A phenylalanine stands at the centre of this site on archaeal Hypoxic response protein 1, in a helical stretch with nonpolar side chains on one side and charged ones on the other. The binder is a helical minibinder of 65 residues. All structures and outcomes described here are predicted, and none rests on a binding measurement.

Target sequence: MDYEKEIEEYIRRDFLVLNSEDNAKAAAKLMSEKGQDAILVEKGGEIVGIVTERDLFNRVLAKGLDPNKVKLSEVMSSPLISINRRAKVKDAIALMSKNNCRRLVVKDDGKIIGIITQRSIVGDLASDRIPLAELEIPKGVTCPYCGSIFSDKKELSKHIDRIHIGSGLLEGDIRKW

Starting binder sequence: QDFYDFLESFGLDEDSLRSFLLAMILLYSSNGGSFSKEDIKRIVRKYFGDNEEMVEVFIKIFLNQ

That phenylalanine is the target's Phe57, which the binder initially meets with Phe3 of helix 1 and Leu21 of helix 2. Further along helix 2, Leu22, Ile25 and Leu26 gather around the target's Ala28, and Tyr28 reaches its Leu61 and Pro67. Acidic binder residues pair with the target's Arg54 and Arg119. Each step makes replacements in the parent, the best design up to that point, and is compared with it.

## Step 1: L22N/I25V

Introducing L22N/I25V is predicted to lower affinity sharply. In the parent, Leu22 lies against the target's Ala28, Met31, Ser32 and Glu53, and Ile25 against its Ala28, Leu56, Leu61 and Pro67. The variant has no reliable placement, so its contacts are unknown. Burying a polar asparagine at position 22 is a plausible cost. The parent is retained.

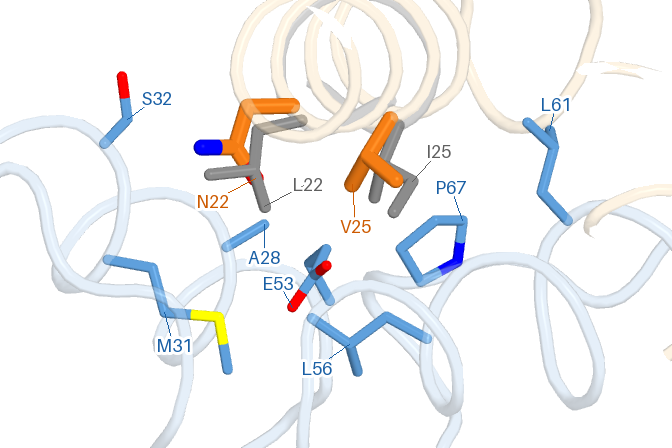
L22N/I25V laid onto the parent's pose near the target's Ala28, Met31 and Leu61, with old side chains gray, new ones orange and target residues blue. Only one of the repeated predictions is pictured each time, with dashes for its possible hydrogen bonds; only those that persist from model to model count as bonds in the text.

## Step 2: L22F/M24L

The computed binding outlook for L22F/M24L is negative. Both positions stay hydrophobic, yet the binder cannot be placed with confidence. An aromatic ring may fit poorly where Leu22 meets the target's Ala28 and Met31, although exchanging Met24, which touches the target's Leu61, could also contribute. Neither replacement is kept.

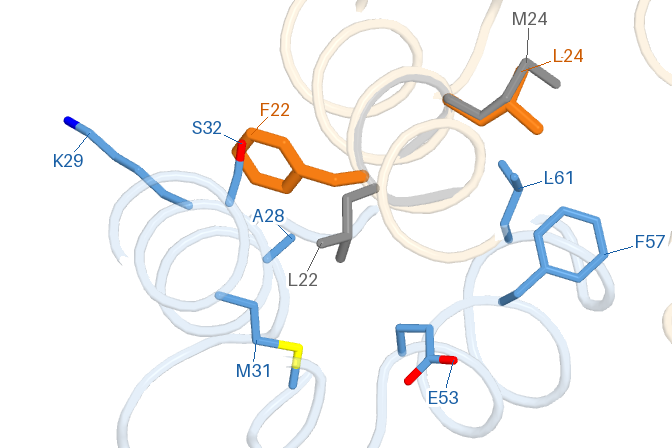
L22F/M24L laid onto the parent's pose, with the target's Ala28, Met31 and Leu61.

## Step 3: Y4M/E14Q/L21F

For Y4M/E14Q/L21F, predicted affinity declines from the parent. The binder shifts, and its Met4 touches the target's Arg54 and Phe57 but lacks the tyrosine's hydrogen bond to Glu53. Neutral Gln14 removes a repulsion with the target's Asp37 but also the salt bridge to Arg119. The binder's Phe21 makes broader contact than leucine, apparently without offsetting these polar losses. The parent stands.

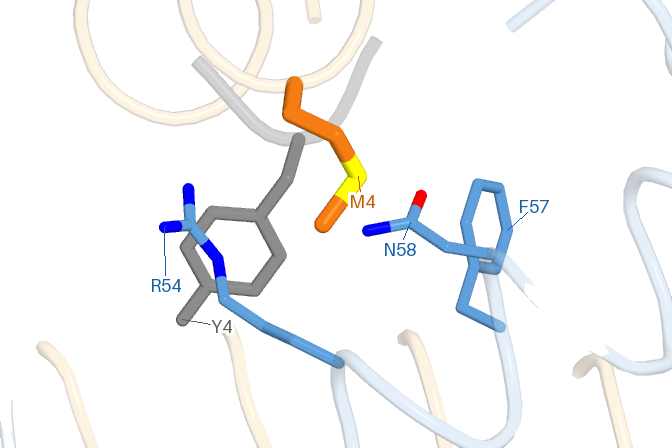
Y4M beside the target's Arg54, Phe57 and Asn58, with the parent laid onto the new pose.

## Step 4: S30D/F58L

The modelled affinity of S30D/F58L comes out ahead of the parent's. The binder's Ser30 has no stable partner, whereas Asp30 forms a salt bridge with the target's Lys25. The pose also adjusts, easing the repulsion between binder Glu14 and target Asp37. Position 58, in helix 4, has no lasting target contact before or after. The new charge pair is the likeliest explanation, though it is not tested alone. This variant becomes the parent.

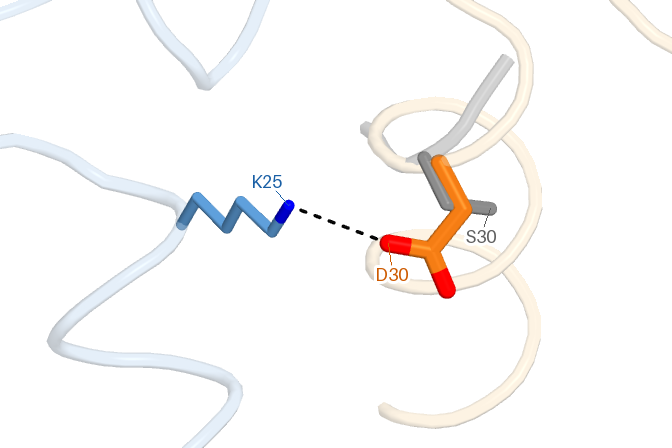
S30D and the target's Lys25, with the previous binder laid onto the new pose.

## Step 5: R18E/F62I

R18E/F62I, when placed in the parent, is expected to shift binding unfavorably. The binder's Arg18 lies against the target's Asp37 and Glu53. Glutamate there gains a salt bridge to Arg119 but puts negative charge beside both acids. In helix 4, Ile62 loses the phenylalanine's contacts with the target's Phe57 and Leu61, and the binder's Ile25 leaves Leu61 and Pro67. Repulsion and lost packing probably outweigh new hydrogen bonds to the target's backbone. The variant is dropped.

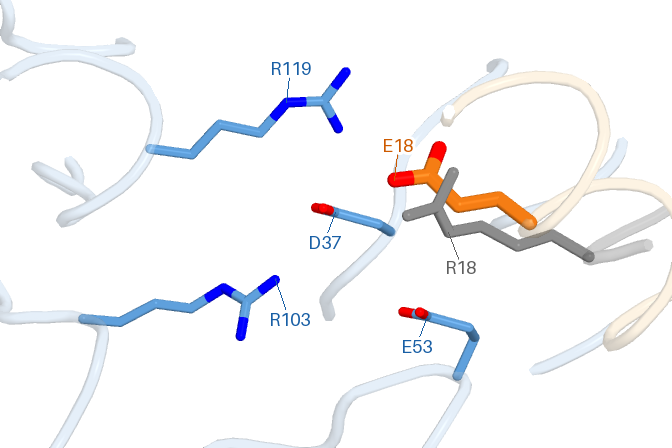
R18E among the target's Asp37, Glu53, Arg103 and Arg119.

## Step 6: L21Q/L22I

Introducing L21Q/L22I greatly lowers predicted affinity. No dependable pose emerges. Glutamine puts a polar amide where the binder's Leu21 covers the target's Phe57, while isoleucine branches closer to the backbone than Leu22 and may sit differently against the target's Ala28 and Met31. Either could be responsible, and the parent is unchanged.

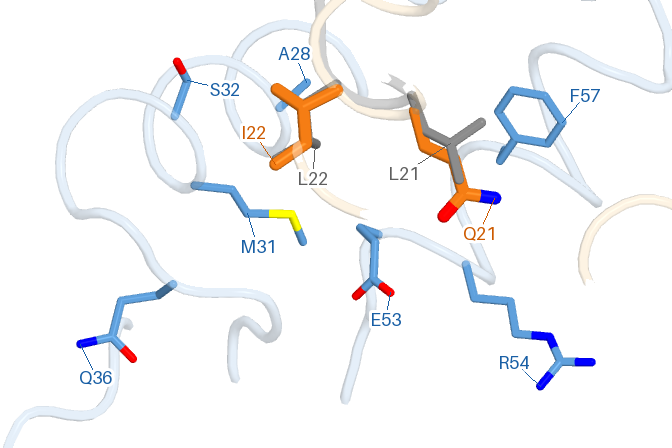
L21Q/L22I near the target's Ala28, Met31, Glu53 and Phe57.

## Step 7: L26P/F62L

The predicted binding outlook for L26P/F62L is strongly negative. The variant's position on the target is uncertain. Proline lacks the backbone hydrogen a helix needs, so it probably distorts helix 2 where Leu26 rests on the target's Ala28 and Lys29. The binder also gives up the ring at position 62 that meets the target's Phe57 and Leu61. Both replacements are discarded.

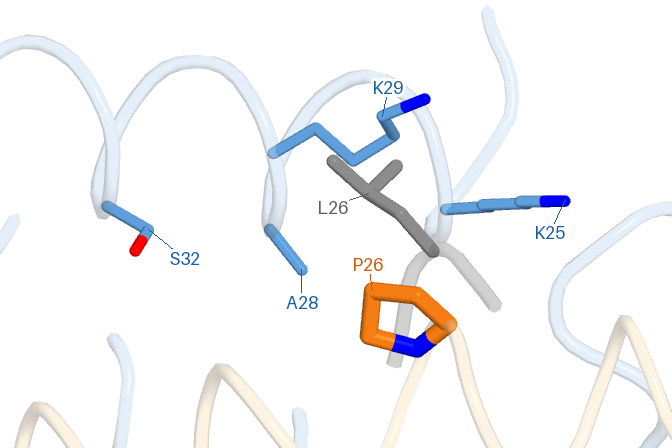
L26P beside the target's Lys25, Ala28, Lys29 and Ser32.

## Step 8: F3Q/Y4F

With F3Q/Y4F, computed affinity falls below the parent's. The binder's Phe3 touches the target's Phe57, but Gln3 finds no lasting partner. Its Tyr4, which in this parent lies on the target's Arg54 and hydrogen-bonds to Asn58, loses both interactions as phenylalanine. The binder's Phe4 and Leu7 take up contact with Phe57, which seems insufficient compensation. The parent remains.

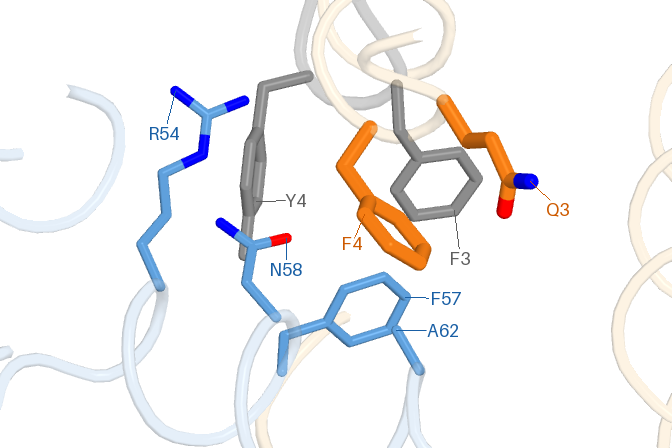
F3Q/Y4F near the target's Arg54, Phe57 and Asn58, with the parent laid onto the new pose.

## Step 9: L21V/I25V

The predicted affinity of L21V/I25V comes out ahead of the parent's. The binder's Val21 keeps the target's Phe57 and adds Glu53, while Val25 releases Phe57 but holds Ala28, Leu56, Leu61 and Pro67. The smaller side chains may let the binder settle differently: in the shifted pose, its Asp2 forms a salt bridge with the target's Arg54, and Asp2 and the backbone of Tyr4 hydrogen-bond to Asn58. Since I25V is tolerated here, L22N is the likelier cause of the decline in step 1. Both valines are carried forward.

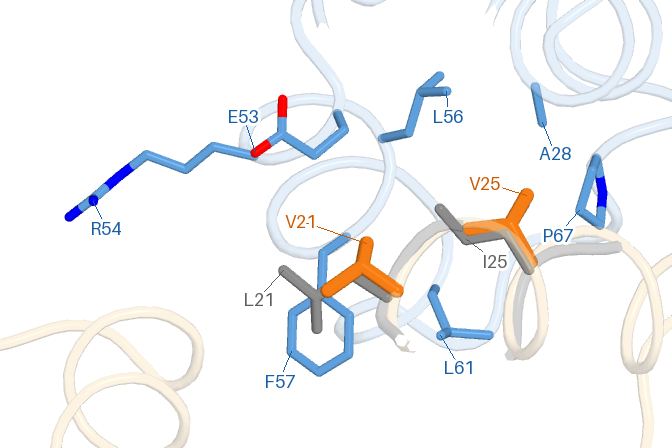
L21V/I25V against the target's Ala28, Glu53, Phe57, Leu61 and Pro67.

## Step 10: D2L/Y4L

D2L/Y4L, when placed in the parent, shifts modelled binding very unfavorably. The binder's Leu2 loses the aspartate's bonds to the target's Arg54 and Asn58. Its Leu4 still touches Arg54 and Phe57, but the hydrogen bonds to Glu53 and Asn58 disappear. This charged edge of the site appears to need polar partners, which leucine cannot supply. The parent is kept.

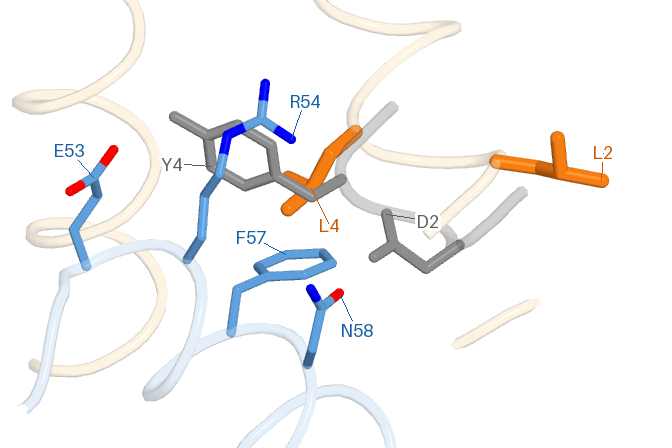
D2L/Y4L facing the target's Glu53, Arg54, Phe57 and Asn58.

## Step 11: F3Y/R18W

Introducing F3Y/R18W keeps predicted affinity about the same. The binder's Tyr3 retains the target's Phe57, adds Ala62 and hydrogen-bonds through its backbone to Asn58. Trp18 covers the same loop as the arginine, adding the target's Gln36, but brings no positive charge to Asp37 and Glu53. The binder's Leu22 and Val25 lose some packing, so gains and losses may cancel. The variant is not adopted.

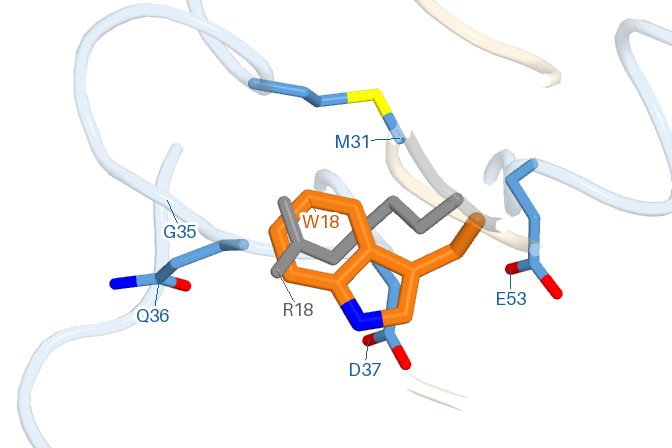
R18W against the target's Gly35, Gln36, Asp37 and Glu53.

## Step 12: F3Y/D5E/G33N

The computed binding outlook for F3Y/D5E/G33N is positive. The binder's Tyr3 makes the contacts seen in step 11 and also reaches the target's Trp177. In the loop after helix 2, Asn33 hydrogen-bonds to the target's Asp66, which glycine only grazes. Glu5 gives up the aspartate's salt bridge to the target's Arg54, but the binder's Glu8 gains one to Arg102, and Ser29 bonds to Lys25. These additions plausibly outweigh some lost helix 2 packing, though no single replacement can be credited. All three enter the parent.

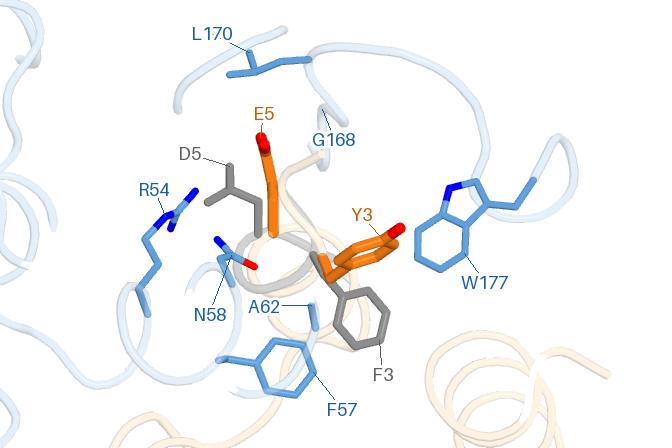
F3Y/D5E near the target's Arg54, Phe57, Ala62 and Trp177, with the previous binder laid onto the new pose.

## Step 13: E5S/F35Y/K60H

For E5S/F35Y/K60H, predicted affinity declines from the parent. The pose moves and the binder's Ser5 gains a hydrogen bond to the target's Arg54, but Tyr35 only brushes the Leu61 on which Phe35 rests. Position 60 has no lasting target contact either way. Looser packing on Leu61 may explain the decline, and the variant is set aside.

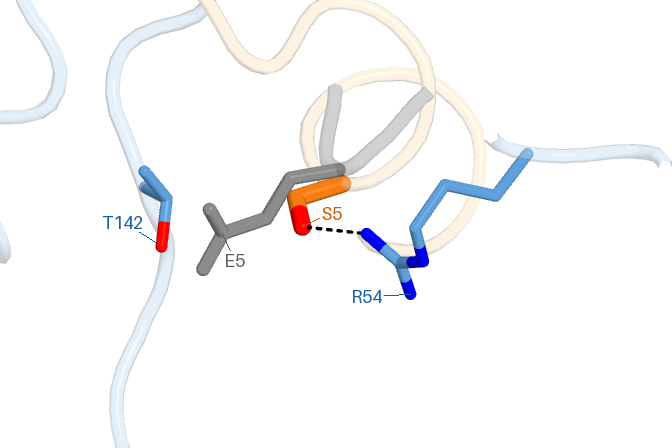
E5S with the target's Arg54 and Thr142, with the parent laid onto the new pose.

## Step 14: Y28L/K60W

The modelled affinity of Y28L/K60W comes out roughly even with the parent's. The binder's Leu28 keeps the target's Leu61 and Pro67 but cannot make the tyrosine's hydrogen bond to the Gly64 backbone. As the pose shifts, the binder's Ser29 and Asn33 also lose side-chain hydrogen bonds. Trp60, unlike the lysine, reaches the target's Pro144 and Tyr145, and this added nonpolar contact may balance the losses. The parent stays.

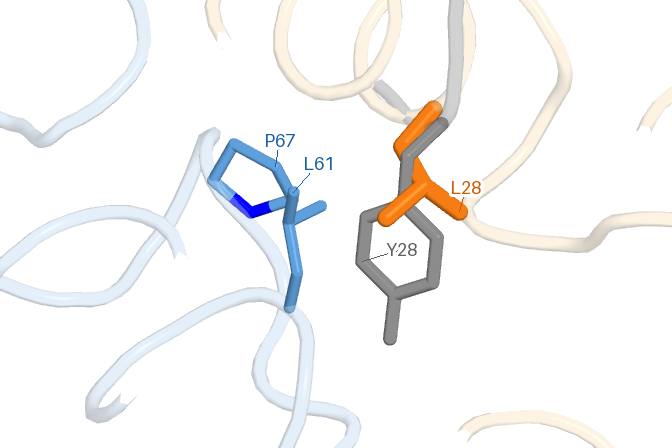
Y28L against the target's Leu61 and Pro67, with the parent laid onto the new pose.

## Step 15: M24K/Y28W/K60Q

M24K/Y28W/K60Q, when placed in the parent, is predicted to weaken binding severely. No trustworthy pose results. Lysine brings charge to binder position 24, at the margin of the target's nonpolar Phe57 and Leu61, and tryptophan may be too bulky for the space Tyr28 fills by Leu61 and Pro67. The binder's Lys60 has no regular target partner to lose. None of the replacements is kept.

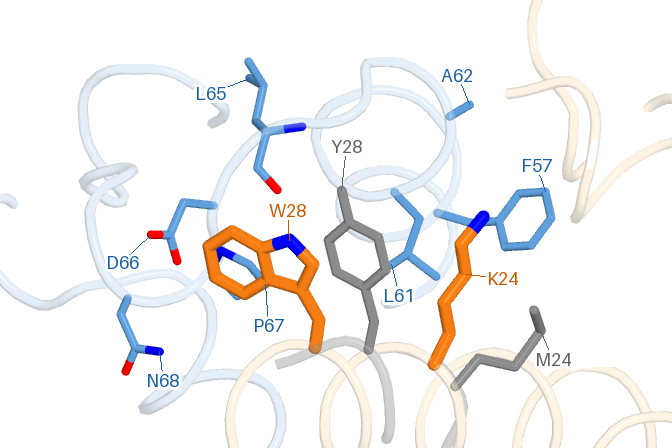
M24K/Y28W laid onto the parent's pose, near the target's Phe57, Leu61 and Pro67.

## Step 16: Q1D/S29A

Introducing Q1D/S29A leaves computed affinity essentially unchanged. Binder position 1 is peripheral in both forms. Ala29 loses the serine's hydrogen bonds to the target's Lys25 and Asn68, but still sits against Lys25 and Pro67 and bonds to Asn68 through its backbone. The binder shifts, and its Tyr28 releases the target's Gly64. A small side chain therefore seems sufficient at position 29. The parent is retained.

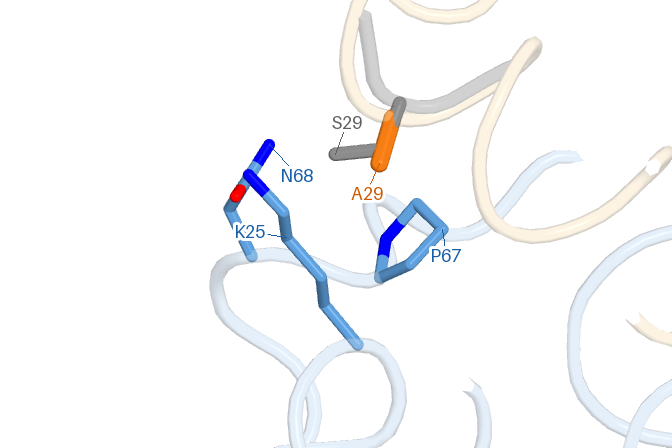
S29A among the target's Lys25, Pro67 and Asn68, with the parent laid onto the new pose.

## Step 17: L7W/N33K

The predicted binding outlook for L7W/N33K is strongly negative. The binder's Trp7 touches the target's Phe57 as leucine does, but the pose shifts and binder Asp2 and Tyr3 lose their bonds to the target's Arg54 and Asn58. The larger ring may displace helix 1. Lys33 stays beside the target's Asp66, yet loses the hydrogen bond and forms no salt bridge despite its opposite charge. The variant is discarded.

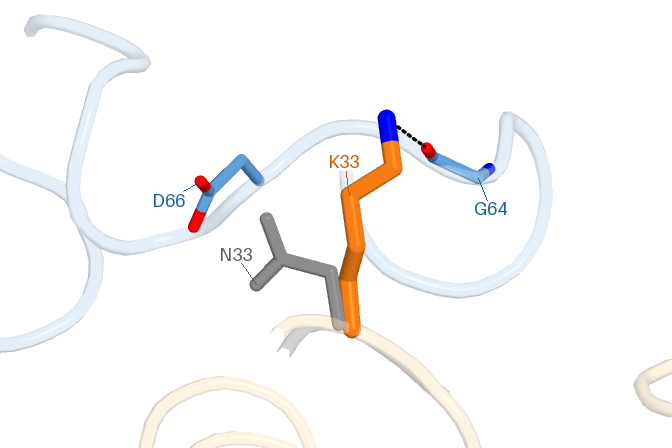
N33K near the target's Gly64 and Asp66, with the parent laid onto the new pose.

## Step 18: E14D/F62Y

With E14D/F62Y, modelled affinity drops below the parent's. The binder's Asp14 preserves the salt bridge to the target's Arg119. In a shifted pose, its Tyr62 keeps the target's Leu61 and hydrogen-bonds to the Ala62 backbone, but leaves Phe57. Losing that aromatic contact is a possible cause, although the shorter acid may also matter. The parent stands.

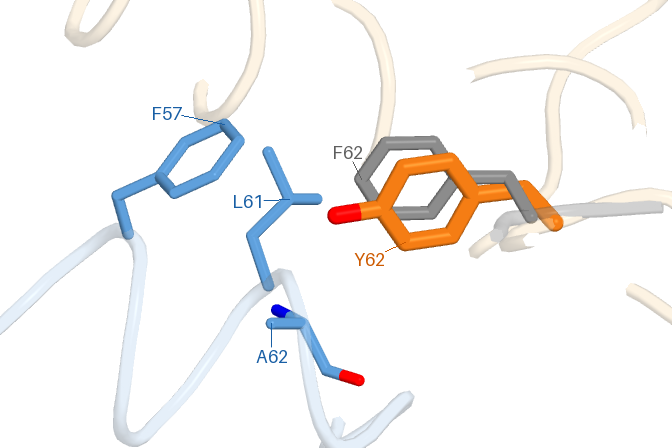
F62Y with the target's Phe57, Leu61 and Ala62, with the parent laid onto the new pose.

## The resulting design

The best design overall comes from step 12 and carries F3Y/D5E/L21V/I25V/S30D/G33N/F58L. It is predicted to bind far better than the starting design, with a confidently modelled interface.

Final binder sequence: QDYYEFLESFGLDEDSLRSFVLAMVLLYSDNGNSFSKEDIKRIVRKYFGDNEEMVEVLIKIFLNQ

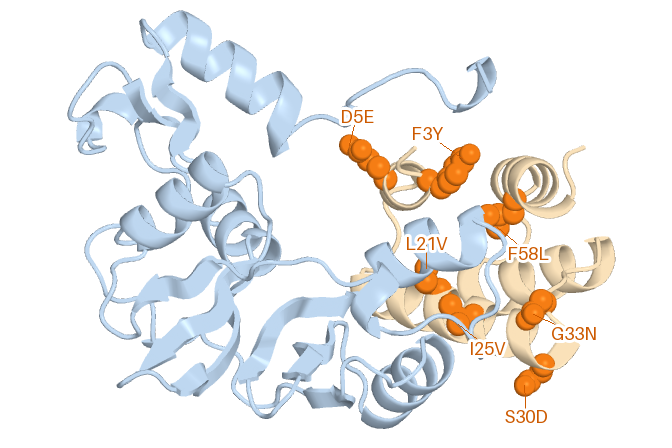
The final complex, with the target pale blue, the binder pale orange and side chains that differ from the start as orange spheres.

## What the target wants

Because replacements are made in groups, preferences at single positions are inferences. The predictions favor a closely fitted nonpolar core over the target's Phe57, Leu61, Pro67 and Ala28. On helix 2, that means valines at binder positions 21 and 25 and leucines at 22 and 26. Aromatic rings at 3, 35 and 62, together with Leu7, complete the cover. Every variant that alters Leu22 or Phe62 fares worse.

Around this core, the predictions favor matched polar groups. Acids at binder positions 2, 8, 14 and 30 meet the target's Arg54, Arg102, Arg119 and Lys25. The binder's Tyr4 bonds to Glu53 and Asn58, and every variant lacking it declines. Asparagine at 33 suits the target's Asp66. Binder positions 18, 28 and 29 allow some latitude, with tryptophan, leucine and alanine respectively appearing in variants of about equal predicted affinity.

The computed outcomes argue against polar or charged side chains in the core, proline within helix 2, extra bulk at binder positions 7, 22 and 28, an acid at 18 beside the target's Asp37 and Glu53, and purely nonpolar side chains at 2 and 4.